Side-chain swaps in a minibinder against a PARCEL domain protein

The target is a PARCEL domain protein from Mycoplasma leachii.

Target sequence: MFYSAKSFNQNISSWNISNVVNMSAMFFEAEKFNQPIDNWNVSKVTDMDFLFDGAITFNQNINDWKTDSLTDLTYTFRSAISFNQPLNKWDVSKVKSMDGMFTEATSFNQDISSWNTSNV

Starting binder sequence: DFKNYLAEAVFRREDGTLLVLGVKFEVEDDDDPDYDEVLEYVAENFGIDAEDIVELEIRFLFRR

All structures and changes in binding described here come from computation, not from measurement.

Step 1. F60Y leaves predicted binding unchanged. Neither Phe60 nor its tyrosine replacement, on the binder's third strand, makes lasting contact with the target, so the added hydroxyl has no partner there. The starting design remains the running best.

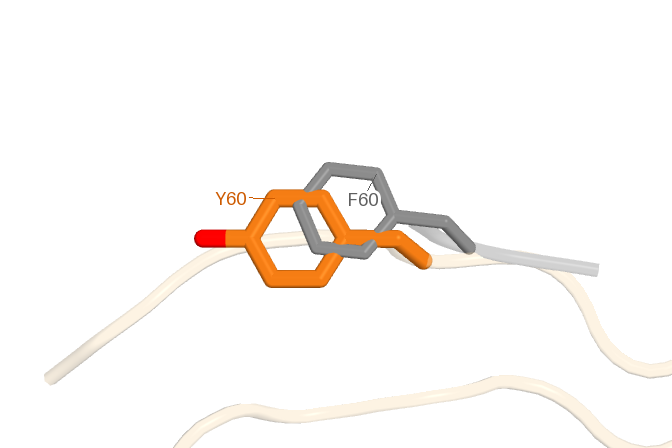
F60Y with no target residue near enough to draw, in the close-up colours of gray for the old side chain, orange for the new and blue for the target. These views use one predicted model apiece and draw its polar contacts as dashes; the discussion ignores those that don't recur across predictions.

Step 2. N45Q is predicted to impair binding severely. Asn45, on the binder's helix, rests against target Asn22 and hydrogen-bonds to its backbone. Glutamine only grazes target Val20 and Asn22, and binder Val23 also loses its contact with Asn22. The extra methylene probably carries the amide out of bonding position.

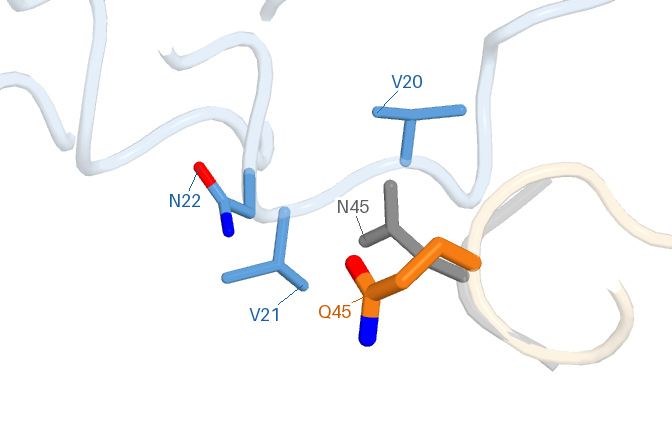
N45Q beside target Val20, Val21 and Asn22.

Step 3. With F62L, predicted binding is essentially the same. Phe62, on the binder's third strand, lies against target Phe50, whereas leucine finds no stable contact. Binder Phe11 also leaves target Trp15. Both aromatic pairings appear dispensable, and the swap is not kept.

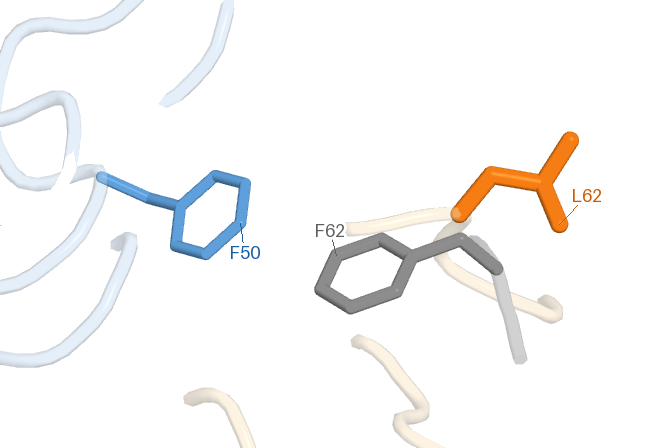
F62L beside target Phe50.

Step 4. K24S underperforms badly in silico. Lys24, on the binder's second strand, bonds through its backbone to target Asn22 and Ser24, leans on Ser24 and Phe50, and forms a salt bridge with Asp49. Serine retains the backbone bonds and adds a hydrogen bond to target Ser24, but gives up the packing and salt bridge. Lysine's reach and charge therefore seem to matter.

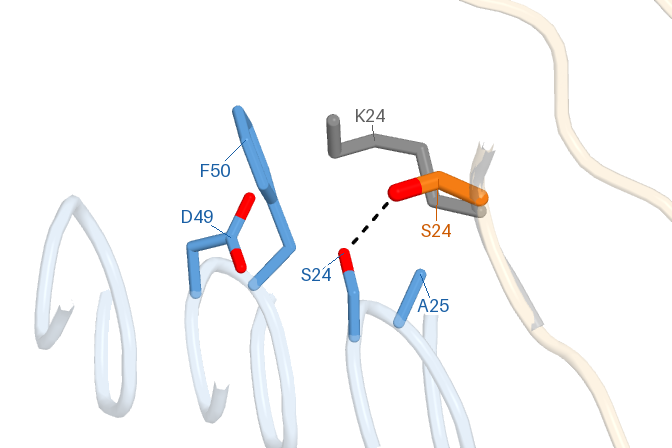
K24S with target Ser24, Ala25, Asp49 and Phe50.

Step 5. F46Y makes no appreciable difference to predicted binding. Phe46, on the binder's helix, sits against target Val20 and Met26. Tyrosine preserves these contacts and also reaches target Trp15, which binder Phe11 no longer touches. This hydrophobic patch apparently accepts either ring, and phenylalanine stays.

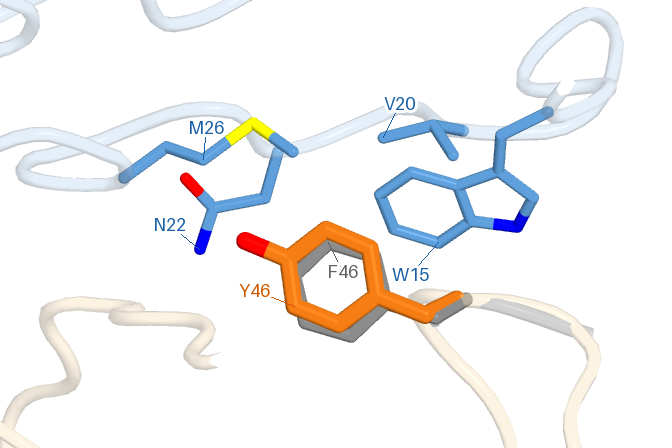
F46Y among target Trp15, Val20, Asn22 and Met26.

Step 6. R59I reduces predicted binding. Arg59, on the binder's third strand, forms a salt bridge with target Glu29. Short, uncharged isoleucine makes no lasting contact in its place, so the lost charge pairing is the likely cost.

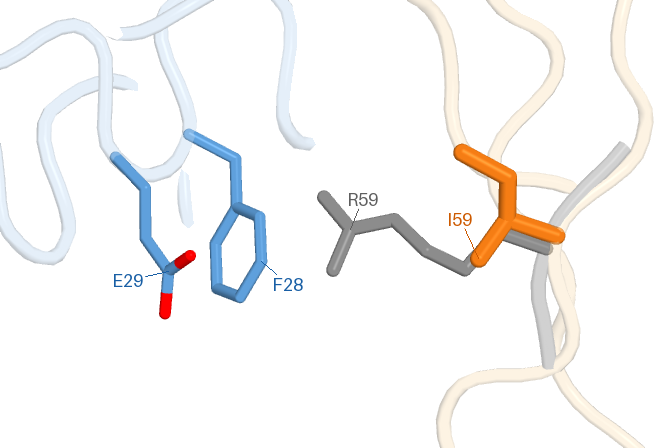
R59I near target Phe28 and Glu29.

Step 7. E8N performs on a par with the running best in silico. Glu8, on the binder's first strand, only brushes target Ala5, and asparagine is similarly distant from target Met1 and Ala5. With so little contact, the negative charge seems unimportant.

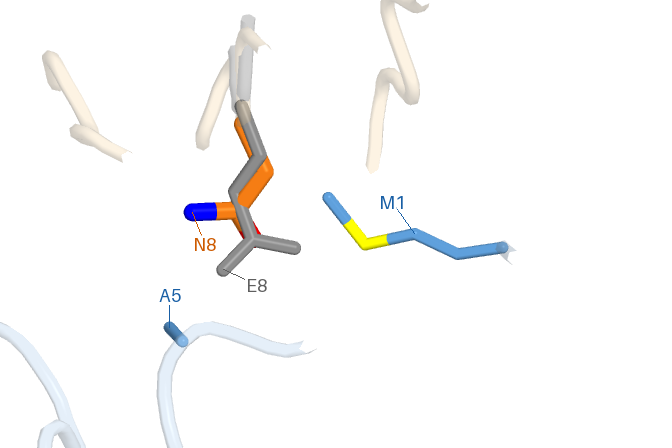
E8N near target Met1 and Ala5.

Step 8. Predicted binding is unchanged by F62Q. Glutamine lies against target Phe50, as the binder's phenylalanine does. Together with the leucine result, this suggests that position 62 needs neither a ring nor a hydrophobic side chain. The starting design still stands.

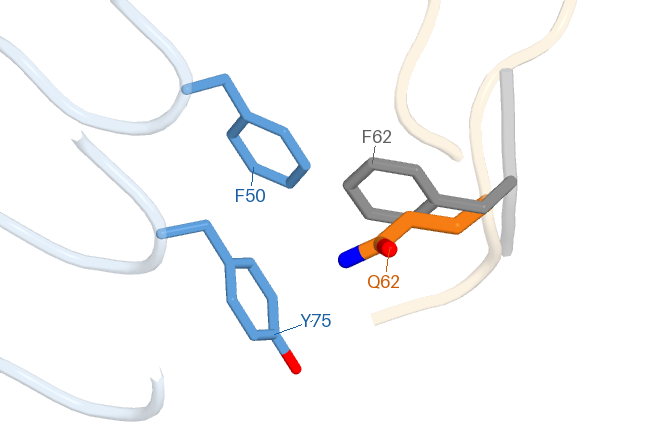
F62Q with target Phe50 and Tyr75.

Step 9. N45D sharply reduces predicted binding. Aspartate keeps asparagine's packing and hydrogen bond at target Asn22, while binder Arg13 gains a hydrogen bond to target Ser14 and binder Leu21 meets target Phe27. These contacts do not explain the loss. One possibility is the cost of partly burying a charge where a neutral amide fits.

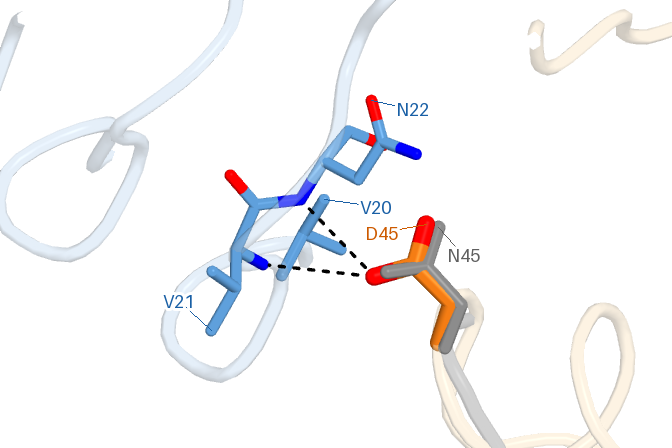
N45D beside target Val20, Val21 and Asn22.

Step 10. F46V is predicted to impair binding. Valine touches target Trp15 but loses the ring's contacts with target Val20 and Met26, and binder Val23 parts from target Asn22. Since tyrosine is tolerated, this patch probably requires bulk as well as hydrophobicity.

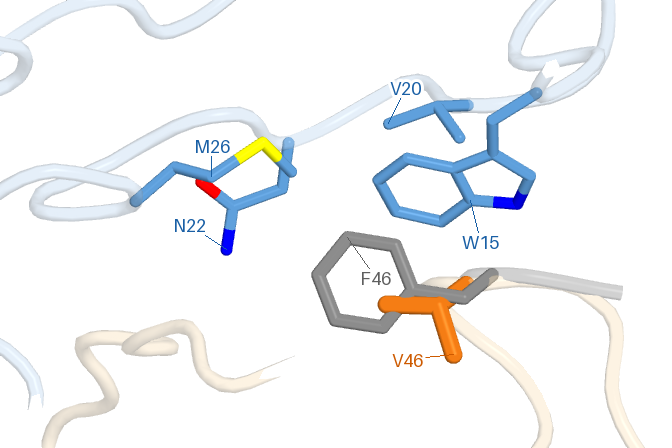
F46V among target Trp15, Val20, Asn22 and Met26.

Step 11. V20P improves predicted binding. On the binder's second strand, Val20 packs against target Tyr3 and Phe8, whereas proline contacts Ser4 and Phe8. Binder Phe11 and Leu19 lose their contacts with target Trp15 and Ile12, respectively, so added contact does not account for the gain. Proline may instead hold the backbone in a favorable shape. This variant becomes the running best.

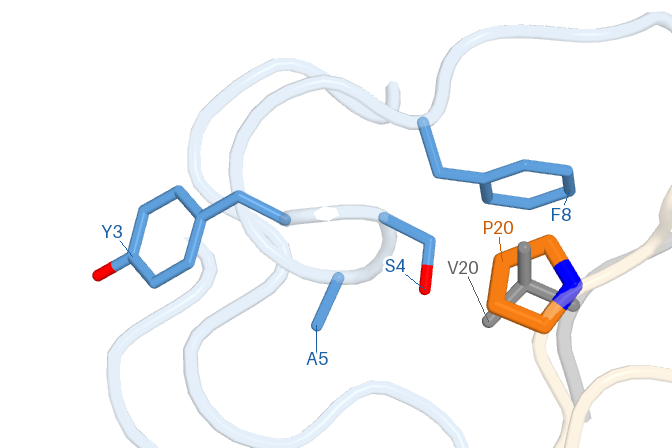
V20P with target Tyr3, Ser4, Ala5 and Phe8.

Step 12. N45Y falls far short of the running best in silico. The complex can no longer be modelled reliably, so no new contacts can be assigned. A large ring plausibly does not fit where the binder's asparagine meets target Asn22.

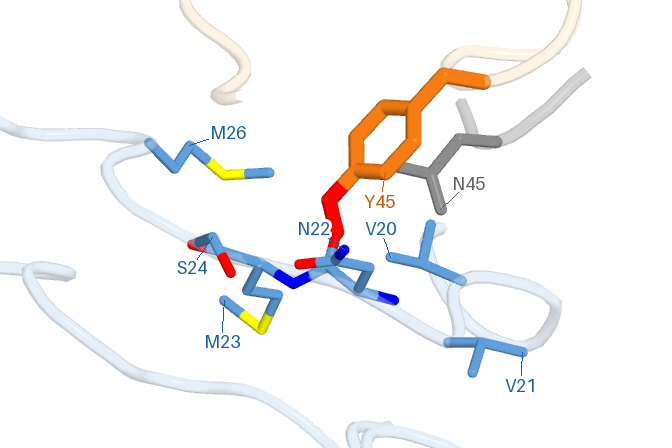
N45Y with target Val20, Val21, Asn22, Met23, Ser24 and Met26.

Step 13. Predicted binding drops steeply with L19R. Leu19, on the binder's second strand, nestles against target Phe8 and Trp15, while arginine merely skims Gln10, Asn11 and Ile12. Binder Pro20 gains contact with target Tyr3, but the backbone of binder Leu18 loses its hydrogen bond to target Gln10. A long, charged side chain seems poorly suited to this hydrophobic site.

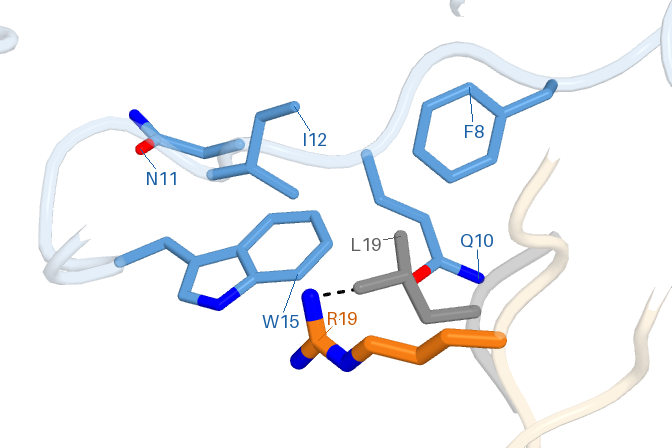
L19R among target Phe8, Gln10, Asn11, Ile12 and Trp15.

Step 14. N45R is predicted to weaken binding greatly. Arginine packs against target Asn22 and hydrogen-bonds to it and to the backbone of target Ser24, replacing asparagine's bond to the Asn22 backbone. Some packing is gained elsewhere, but the backbones of binder Leu18 and Lys24 lose their bonds to target Gln10 and Asn22, and binder Val23 leaves Asn22. The longer side chain may push the second strand out of place.

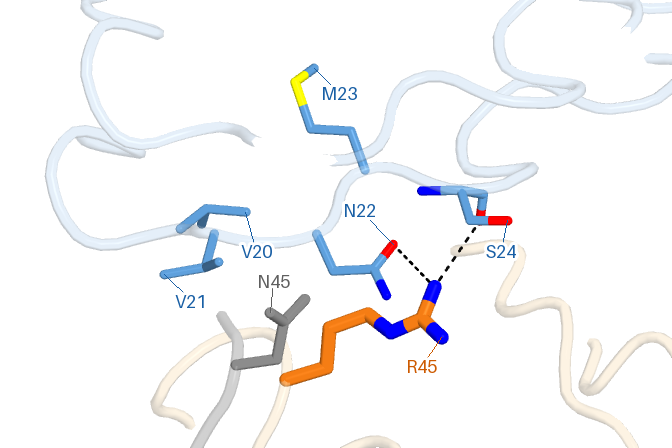
N45R with target Val20, Val21, Asn22, Met23 and Ser24.

Step 15. F46V, now made on the design carrying Pro20, greatly reduces predicted binding. Here binder Phe46 contacts target Trp15 and Met26, and valine retains only Trp15. Binder Val23 again leaves target Asn22, and new packing by binder Val10, Phe11 and Leu19 does not compensate. Both valine swaps lose target Met26, which suggests that reaching it matters.

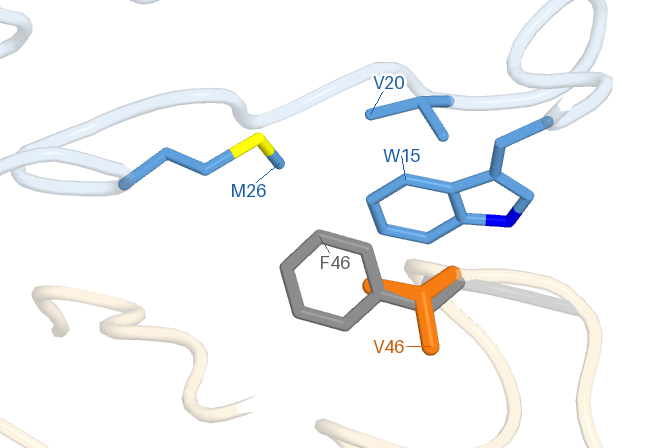
F46V among target Trp15, Val20 and Met26.

Step 16. G22Q outperforms the running best in silico. Gly22, on the binder's second strand, has no side chain and hardly meets target Ser24, Ala25 and Met26. Glutamine packs against Met26 and hydrogen-bonds to the backbone of target Ala25 and Phe28. It appears to fill vacant space while satisfying polar groups in the target's loop. The swap is carried forward alongside V20P.

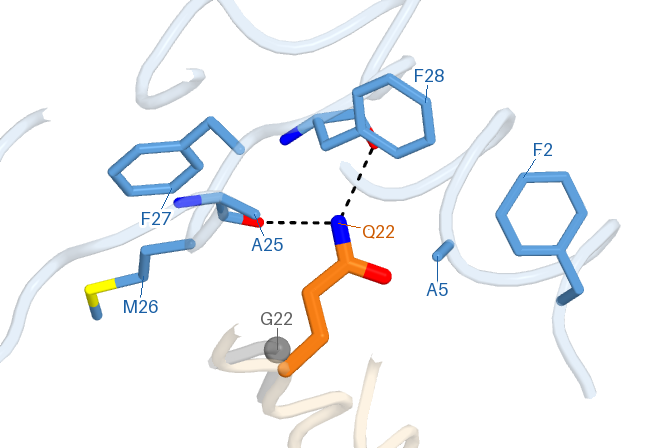
G22Q among target Phe2, Ala5, Ala25, Met26, Phe27 and Phe28.

Step 17. K24W is predicted to impair binding drastically. No dependable model of the complex emerges, so tryptophan's contacts are unknown. Like serine, it cannot replace the salt bridge from binder Lys24 to target Asp49, and its bulk may also obstruct the backbone pairing.

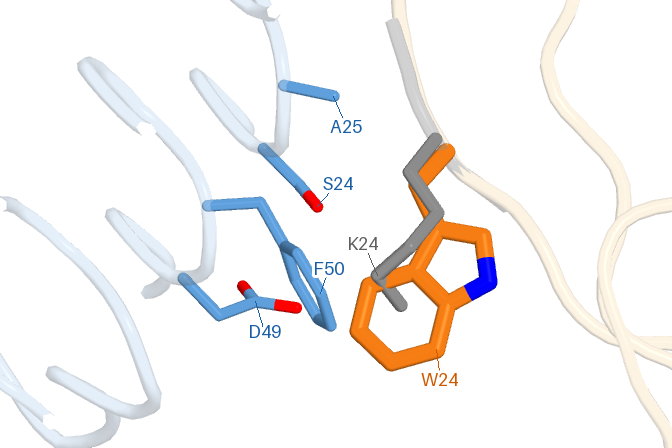
K24W with target Ser24, Ala25, Asp49 and Phe50.

Step 18. E8R leaves predicted binding about level. Binder Glu8 now rests on target Met1, while arginine only brushes target Tyr3, Ser4 and Ala5. Binder Pro20 gains contact with target Tyr3, and binder Asn45 bonds to the backbone of target Val21. With acidic, neutral and basic residues faring alike, position 8 seems indifferent to charge. The swap is not kept.

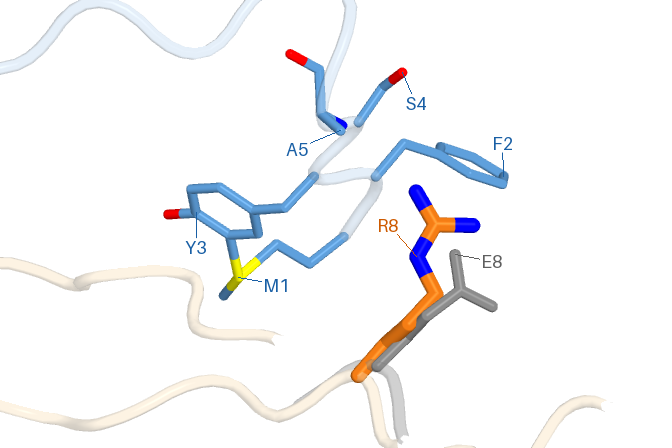
E8R near target Met1, Phe2, Tyr3, Ser4 and Ala5.

The best design overall is V20P+G22Q. Its predicted binding is greatly improved over the start, and its interface is modelled with confidence.

Final binder sequence: DFKNYLAEAVFRREDGTLLPLQVKFEVEDDDDPDYDEVLEYVAENFGIDAEDIVELEIRFLFRR

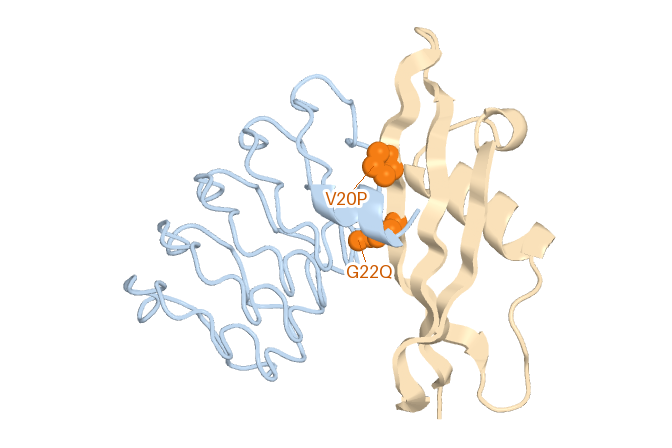
The final complex, with the target pale blue, the binder pale orange and the V20P+G22Q side chains as orange spheres.

The predictions favor an interface built on the binder's second strand and helix, facing the target's loops. Along the strand, they favor hydrophobic Leu19 against target Phe8 and Trp15, proline at position 20 beside target Phe8, and glutamine at 22 bonding to the backbone of target Ala25 and Phe28. Binder Lys24 combines backbone pairing with a long, positive side chain that reaches target Asp49. On the helix, they favor the short, neutral amide of Asn45 at target Asn22, and an aromatic ring at 46 that reaches target Met26. Binder Arg59 also looks worth keeping, although its salt bridge to target Glu29 is seen in the starting model and not in the final one.

The predictions argue against arginine at binder position 19, serine or tryptophan at 24, a longer, bulkier or charged residue at 45, a small one at 46, and isoleucine at 59. Binder positions 8, 60 and 62 tolerate the swaps tried but gain nothing from them.